# Nanobody design against a GNAT family acetyltransferase

The target is an acetyltransferase (GNAT) family protein from *Actinopolyspora*.

Target sequence, possibly a single domain: MSVEIRKAERGEEQRLTWIQRQAWSPETSPAPPRPSGESIFDGHVEAGNVLVADASGLAVGFSKLVPLTTSSPRLAGTGDHVQQLHGLSVLPDHRGRGIARMMLAAVRAESLRRGATRVTLRVLGTNQRAMRLYRAAGYEVEGRLRGEFRIGDRFVDEVLMALELSS

Starting nanobody, numbered sequentially like the target: EVQLVESGGGLVQAGGSLRLSCAASGFTVSTNVMYWYRQAPGKEREWVAAIAIGGSTEYADSVKGRFTISRDNSKNTVYLQMNSLKPEDTAVYYCNVYVALRGVGVRAYWGQGTQVTVSS

Structure prediction before any mutation:
């Protein structure tokens, strides 16, 4: 059965939160795992801003693609060209099969459809696998915040990456 | 229609080299991320290499330093130069692209694959 990338639907909140918790590690996020009863849809993130990897009718991964002006409404007019990629989660049992790469292709396509010229993301400096994935998709490092987080006994950098889109 | 056709596989002794080709049609190679994957007998398909739209390349750790992905945009073709081949490189090699359909519909396209067999 094939994997399809679609927008999330209302009613999927529990499944998506569960996926995020299964995919979570100190390598992927500076924050603790999202509580199991908490929705990944909040005041700034609607179902239409969530892309879901669907394997034969079952969500197995997702990512949030949020307009900058949705999360920062005061930037309307100046930030309209920017999309933010907030996380990319794939169930561990479904990793290694190109699902994350499919989702990144969908992120690019949806960003272009929205008229964006730029997609931004943040990634932990310790997450070499994700940085390799993003670079292969055309993202480039634009900055590094040294020691931005304390995770366990270590200070961890936050790496800022962006994809430039041609219109 | 999207089509990918691999060629260049064969039997080679350990330490040898092969160059795989992936001729693409129905889409433009230079405006998509292109991938090579491989599948050894009894194992899951695994990623090998990628060439980004801007031309930068990434490799699986198991092949880094030995394999080189490249493309010729005028021929709409992607290559995988495989050097210092080892028996564990024996697999069917697949060319792959993820192309968006209308809206957010992304489809994976695969070639039929080309067999690489590395003898000890």
């Amino acid at each position: 059965m094939s994997v399809e990338i679609r927008k999330a639907e209302r009613g999927e909140e529990q499944r998506l939160t569960w996926i995020q918790r299964q995919a979570w590690s100190p390598e992927t996020s500076p924050a603790p795992p999202r509580p199991s009863g908490e929705s990944i849809f909040d005041g700034h993130v609607e179902a239409g801003n969530v892309l879901v990897a669907d394997a034969s009718g079952l969500a197995v991964g997702f990512s949030k693609l949020v307009p900058l002006t949705t999360s920062s409404p005061r930037l309307a007019g100046t930030g309209d060209h920017v999309q933010q990629l907030h996380g990319l989660s794939v169930l561990p049992d479904h990793r290694g099969r190109g699902i994350a790469r499919m989702m990144l292709a969908a992120v690019r396509a949806e960003s272009l459809r929205r008229g964006a010229t730029r997609v931004t993301l943040r990634v932990l400096g310790t997450n070499q696998r994700a940085m390799r994935l993003y670079r292969a998709a055309g993202y480039e490092v634009e900055g590094r915040l040294r020691g931005e987080f304390r995770i366990g006994d270590r200070f961890v950098d936050e790496v800022l990456m962006a994809l430039e889109l041609s219109s | 229609e999207v089509q990918l056709v691999e060629s260049g596989g064969g039997l080679v002794q350990a330490g040898g080299s092969l160059r795989l080709s992936c001729a693409a049609s129905g889409f433009t190679v230079s405006t998509n991320v292109m991938y090579w994957y491989r599948q050894a007998p009894g194992k899951e398909r695994e990623w090998v290499a990628a060439i980004a739209i801007g031309g930068s390349t990434e490799y699986a750790d198991s092949v880094k330093g030995r394999f080189t992905i490249s493309r010729d945009n005028s021929k709409n073709t992607v290559y995988l130069q495989m050097n210092s081949l080892k028996p564990e490189d024996t697999a069917v090699y697949y060319c792959n692209v993820y192309v968006a359909l209308r809206g957010v519909g992304v489809r994976a396209y695969w070639g039929q694959g080309t067999q690489v067999t590395v003898s000890s």

All structures are models, and each change's effect on binding was computed rather than measured.

## 1. A108E

A108E, in the nanobody's CDR3, is predicted to diminish binding greatly. The original alanine only grazes target M102, and with glutamate the complex cannot be modelled reliably. So slight a contact does not explain so large a loss. The starting sequence remains the best design so far.

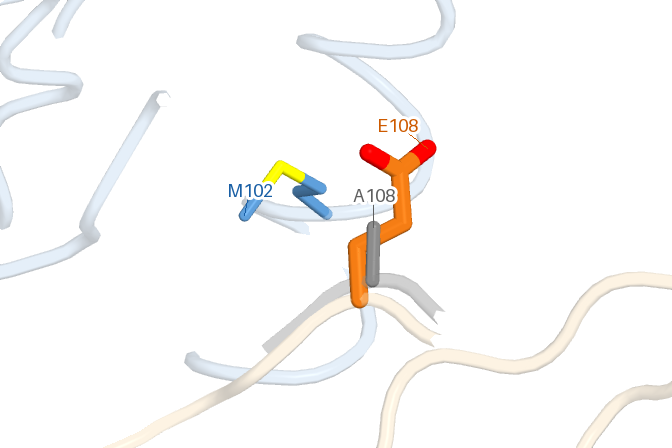
A108E beside target M102, with the old side chain gray, the new one orange and target residues blue. The close-ups each come from a single predicted structure, whose polar contacts are dashed; the description keeps to bonds found in a majority of the models.

## 2. I53Q/G105L

I53Q/G105L is predicted to bind more tightly. In CDR2, glutamine lies against target R108 as isoleucine did, and its amide may better suit that charged neighbor. In CDR3, glycine brushes target I5, while leucine brushes both I5 and E4. Nanobody A50 and V106 gain contacts with target A136 and M102, respectively, although nanobody E58 loses its packing against target R132. Neither change can be credited alone, and both are carried forward.

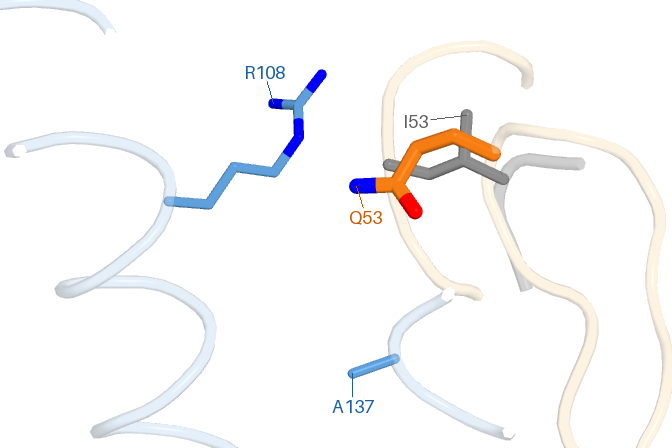
I53Q with target R108 and A137.

## 3. A52P

A52P, in CDR2, is predicted to be neutral. Alanine lightly touches the target from R135 to G138, whereas proline rests against G138 in the loop beyond the helix. The ring seems to fit there without adding much. The best design so far keeps its alanine.

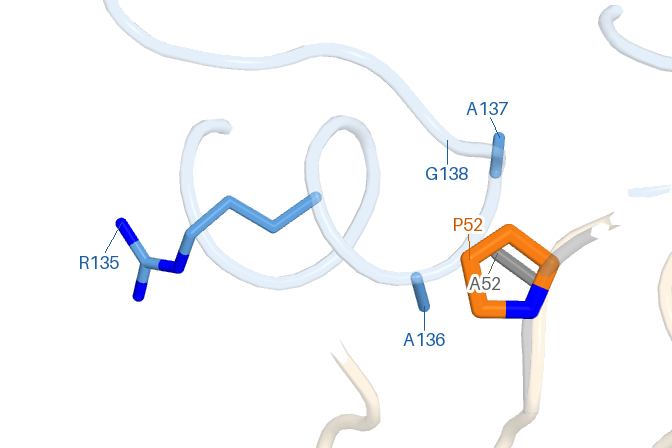
A52P with target R135, A136, A137 and G138.

## 4. Y98N/V104W/V106Y

Y98N/V104W/V106Y is a much poorer predicted binder. All three changes remove CDR3 contacts: Y98 lies against target R101 and M102, V104 against R6, L51 and E110, and V106 against the helix residues M102, A105 and A106. The variant has no dependable binding geometry. Aromatic rings may crowd the sites of the compact valines, while asparagine offers less surface than tyrosine, but these effects cannot be separated.

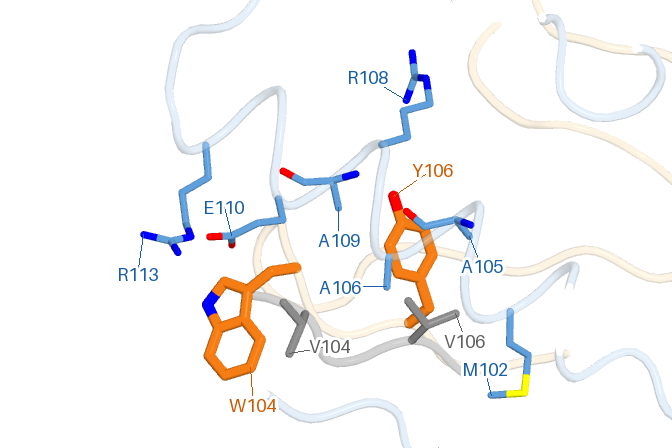
V104W and V106Y, laid onto the earlier design's pose, with target M102, A105, A106, R108, A109, E110 and R113.

## 5. Y35K/E58F

Y35K/E58F is predicted to impair binding severely. Y35, in CDR1, normally leans on target R101. E58, in CDR2, contacts target R135 and A136 and forms a salt bridge with R135. The variant's placement on the target is uncertain. Lysine would bring a positive charge toward an arginine, and phenylalanine cannot form the salt bridge, so either could be responsible.

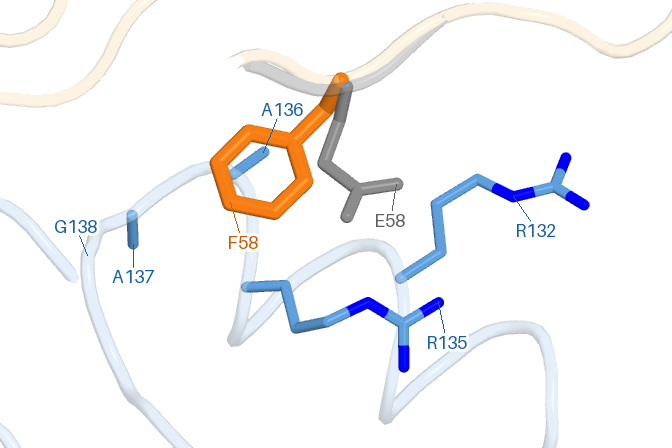
E58F, laid onto the earlier design's pose, with target R132, R135, A136, A137 and G138.

## 6. A50S/Y98S/G103M

A50S/Y98S/G103M is predicted to bind far more weakly. Serine at CDR2 position 50 only skims target A136, where alanine sat snugly. Serine at 98 keeps target M102 but loses R101, and methionine at 103 adds a faint contact with target R113 to the one with A109.

Elsewhere, nanobody L105 and V106 settle against target E4 and I5, and nanobody R107 forms a salt bridge with E4. These gains apparently cannot offset looser contact with the helices.

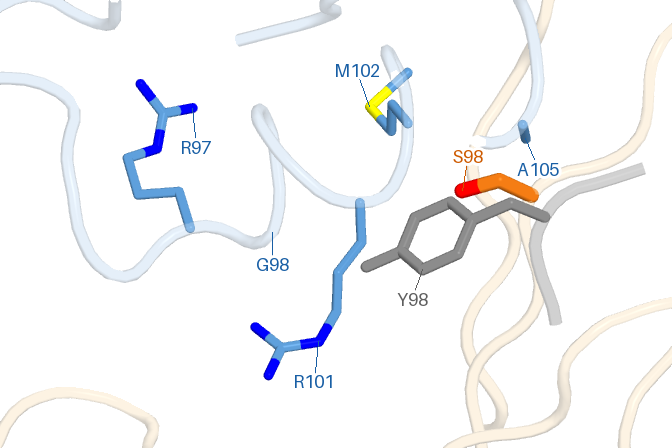
Y98S with target R97, G98, R101, M102 and A105.

## 7. Y98G/A100D

Y98G/A100D is predicted to be strongly deleterious. Glycine removes the ring that covers target R101 and M102 and may make CDR3 more flexible. Aspartate introduces charge where alanine just reaches target A109. No reliable complex emerges. The loss of tyrosine is a plausible cause, though aspartate may contribute.

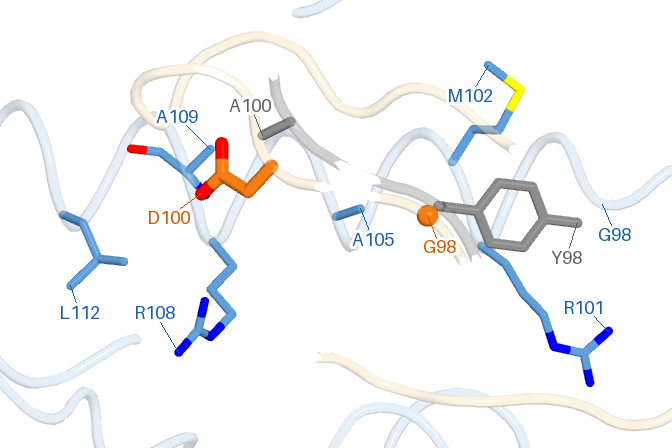
Y98G and A100D, laid onto the earlier design's pose, with target G98, R101, M102, A105, R108, A109 and L112.

## 8. Q53R/A100Q

Q53R/A100Q is predicted to diminish binding sharply. Q53 lies against target R108, so arginine here could set like charges side by side. Glutamine at 100 also needs more room than the alanine that grazes target A109. Without a trustworthy model of the complex, both explanations remain tentative.

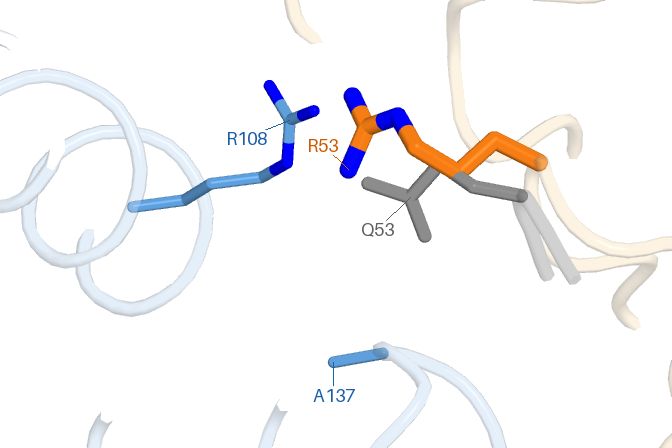
Q53R with target R108 and A137.

## 9. Y98A/V104Y

With Y98A/V104Y, the nanobody is a far poorer predicted binder. Alanine gives up the ring against target R101 and M102, while tyrosine enlarges the residue nestled among target R6, L51 and E110. The binding mode is unresolved. As in variant 4, position 98 shrinks while 104 grows, so their separate costs are unknown.

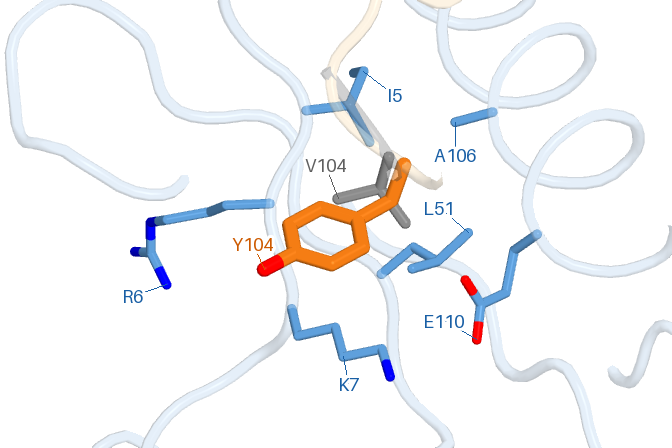
V104Y with target I5, R6, K7, L51, A106 and E110.

## 10. Y35L/S56H

Y35L/S56H is predicted to bind more weakly. Leucine keeps the contact with target R101. In CDR2, S56 only brushes target R135, whereas histidine lies against the strand residue E140 and hydrogen-bonds to it. Nanobody L105 also gains contact with target E4.

These added contacts do not account for the decline. One possibility is that leucine, lacking an aromatic face, is a less suitable partner for arginine.

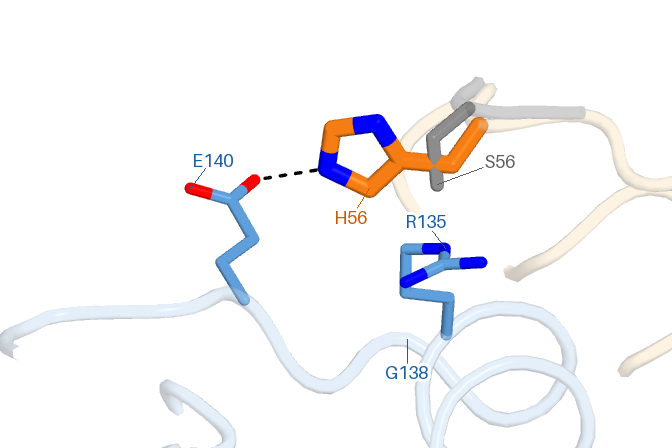
S56H with target R135, G138 and E140.

## 11. E58R/Y98F/L105N

E58R/Y98F/L105N is predicted to impair binding greatly. Arginine reverses the charge that pairs with target R135, phenylalanine removes the hydroxyl from the ring beside target R101 and M102, and asparagine replaces the leucine skimming target E4 and I5. The variant cannot be placed with confidence. Charge repulsion is the most obvious suspect, so this result says little about phenylalanine itself.

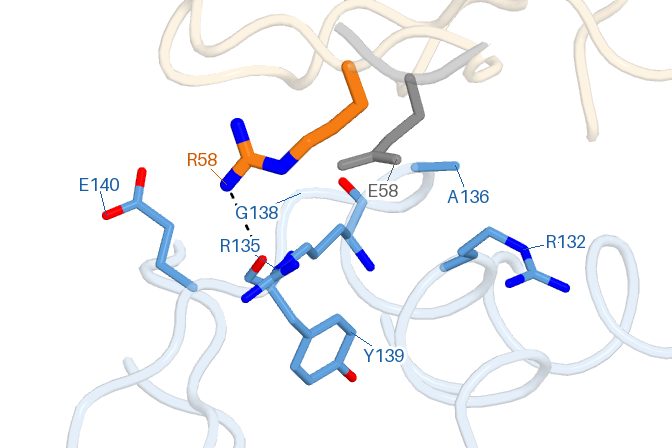
E58R with target R132, R135, A136, G138, Y139 and E140.

## 12. E58I/L105N

Predicted binding is much weaker with E58I/L105N. Isoleucine lies against target R132, R135 and A136 but cannot form the salt bridge, and asparagine retains only a light touch on target I5. Nanobody S56 gains a hydrogen bond to target E140, while framework residue W47 loses target R132. Nonpolar contact seems an inadequate substitute for the negative charge at 58, although L105N may share the blame.

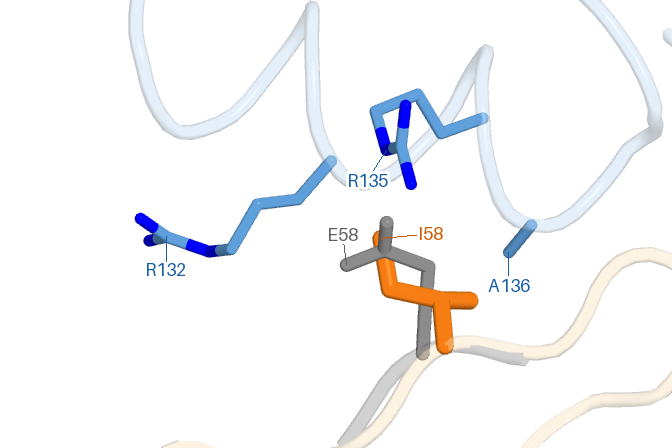
E58I with target R132, R135 and A136.

## 13. A52P/Y59D/A108E

A52P/Y59D/A108E is predicted to boost binding. Proline again trades light contacts along target R135 to G138 for a firmer one with G138. In CDR2, Y59 grazes target R132, while aspartate has no persistent partner. Nanobody A108 has no lasting contact in this background, and glutamate just reaches target R97.

Added negative charge may complement this arginine-rich surface, but the contacts do not establish a cause. A52P alone was predicted to be neutral, and A108E alone was strongly deleterious in the starting design, so context appears to matter. All three changes enter the best design so far.

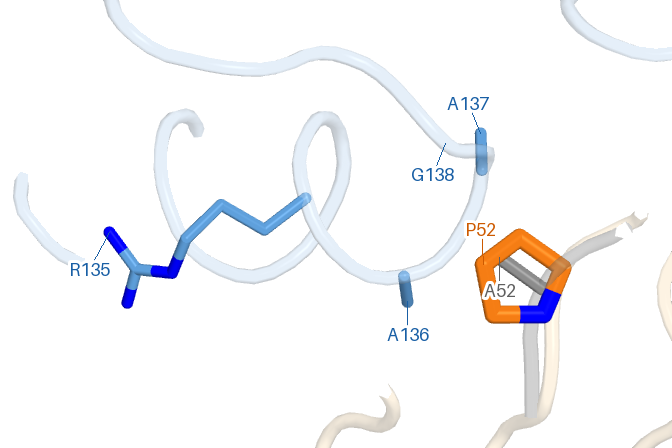
A52P with target R135, A136, A137 and G138.

## 14. E58G/R107K

E58G/R107K is predicted to be highly deleterious. Glycine removes both the salt bridge to target R135 and the side chain lying against R135 and A136. Lysine preserves the charge of CDR3 residue R107, which has no consistent target contact. The model finds no convincing arrangement, and the loss of E58 is the likelier reason.

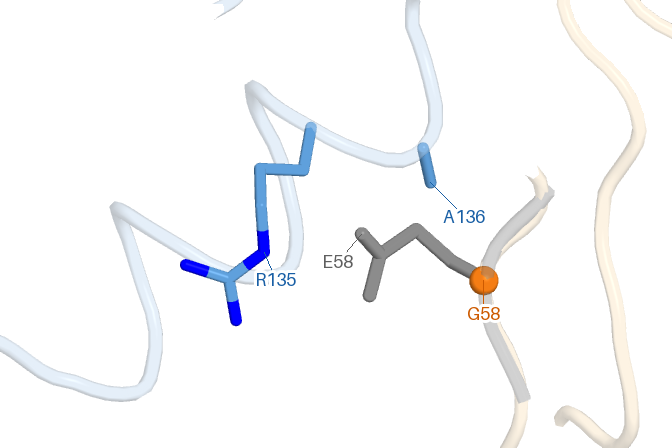
E58G, laid onto the earlier design's pose, with target R135 and A136.

## 15. G54S

G54S, in CDR2, is predicted to improve binding. Glycine has no stable contact, whereas serine lightly touches target E140. Nanobody P52 now also rests against target A137, and S56 hydrogen-bonds to E140. Because serine's own contact is slight, it may act by settling the loop so that its neighbors fit better. This change is carried forward.

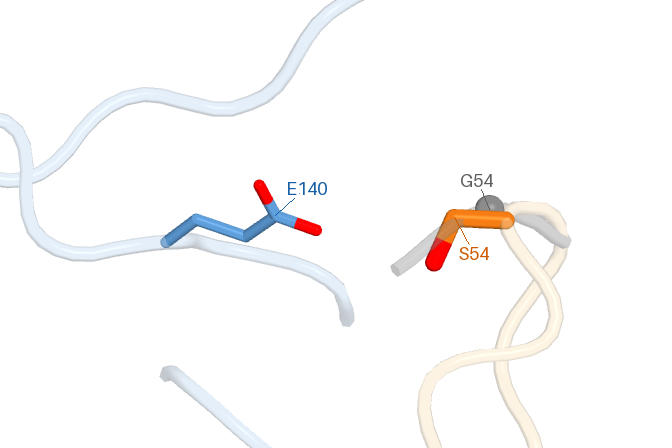
G54S with target E140.

## 16. Q53Y

Q53Y is a poorer predicted binder. Tyrosine keeps the contact with target R108 and extends to L163, but nanobody P52 loses target A137 and S56 loses its hydrogen bond to E140. These are the contacts gained with G54S, which suggests that the bulky ring displaces CDR2. Glutamine is retained.

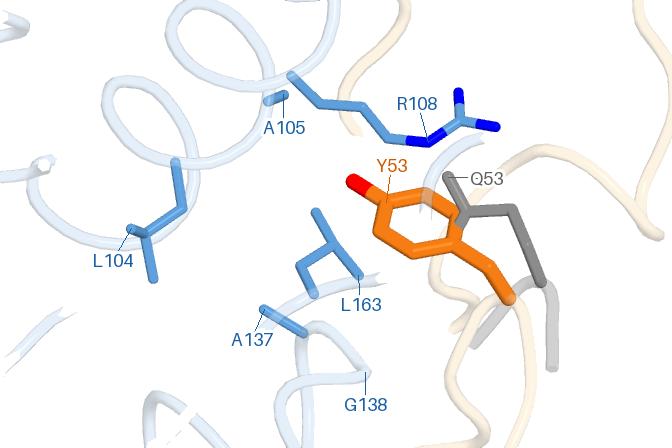
Q53Y with target L104, A105, R108, A137, G138 and L163.

## What the predictions favor

The best design overall is variant 15, carrying A52P/I53Q/G54S/Y59D/G105L/A108E. It is predicted to bind far more tightly than the starting nanobody, through a confidently modelled interface.

Final sequence: EVQLVESGGGLVQAGGSLRLSCAASGFTVSTNVMYWYRQAPGKEREWVAAIPQSGSTEDADSVKGRFTISRDNSKNTVYLQMNSLKPEDTAVYYCNVYVALRGVLVREYWGQGTQVTVSS

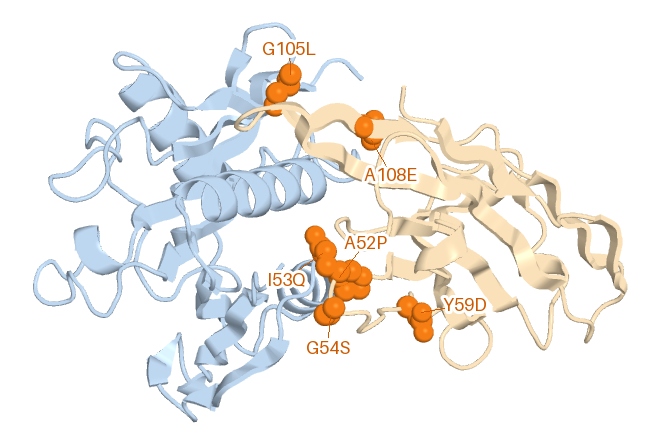
The final complex, with the target pale blue, the nanobody pale orange and side chains that differ from the start as orange spheres.

The predictions favor a binder that pairs the target's arginines with acidic or aromatic side chains. Nanobody E58 and D61 form salt bridges with target R135 and R132, respectively. Y35, W47 and Y98 lie against target R101, with W47 also reaching R132 and Y98 reaching M102. Every variant replacing Y35, E58 or Y98 is predicted to bind more weakly, although each includes other changes.

Compact nonpolar residues appear to suit the rest of the helical surface. Nanobody V33, A50 and P52 cover the target from A136 to G138, and V106 meets M102, A105 and A106. Nearby, V104 fits among target I5, R6, K7, L51 and E110.

Modest polar side chains are favored in CDR2: glutamine at 53 beside target R108, and serines at 54 and 56 near E140. Target R108 also hydrogen-bonds to the backbone of nanobody T31.

The predictions argue against aromatic bulk at nanobody position 53 and, less directly, at 104 and 106. They also discourage positive charge at 35, 53 or 58, and small residues at 98. New contacts at the edge do not appear to repay the loss of those that carry the interface.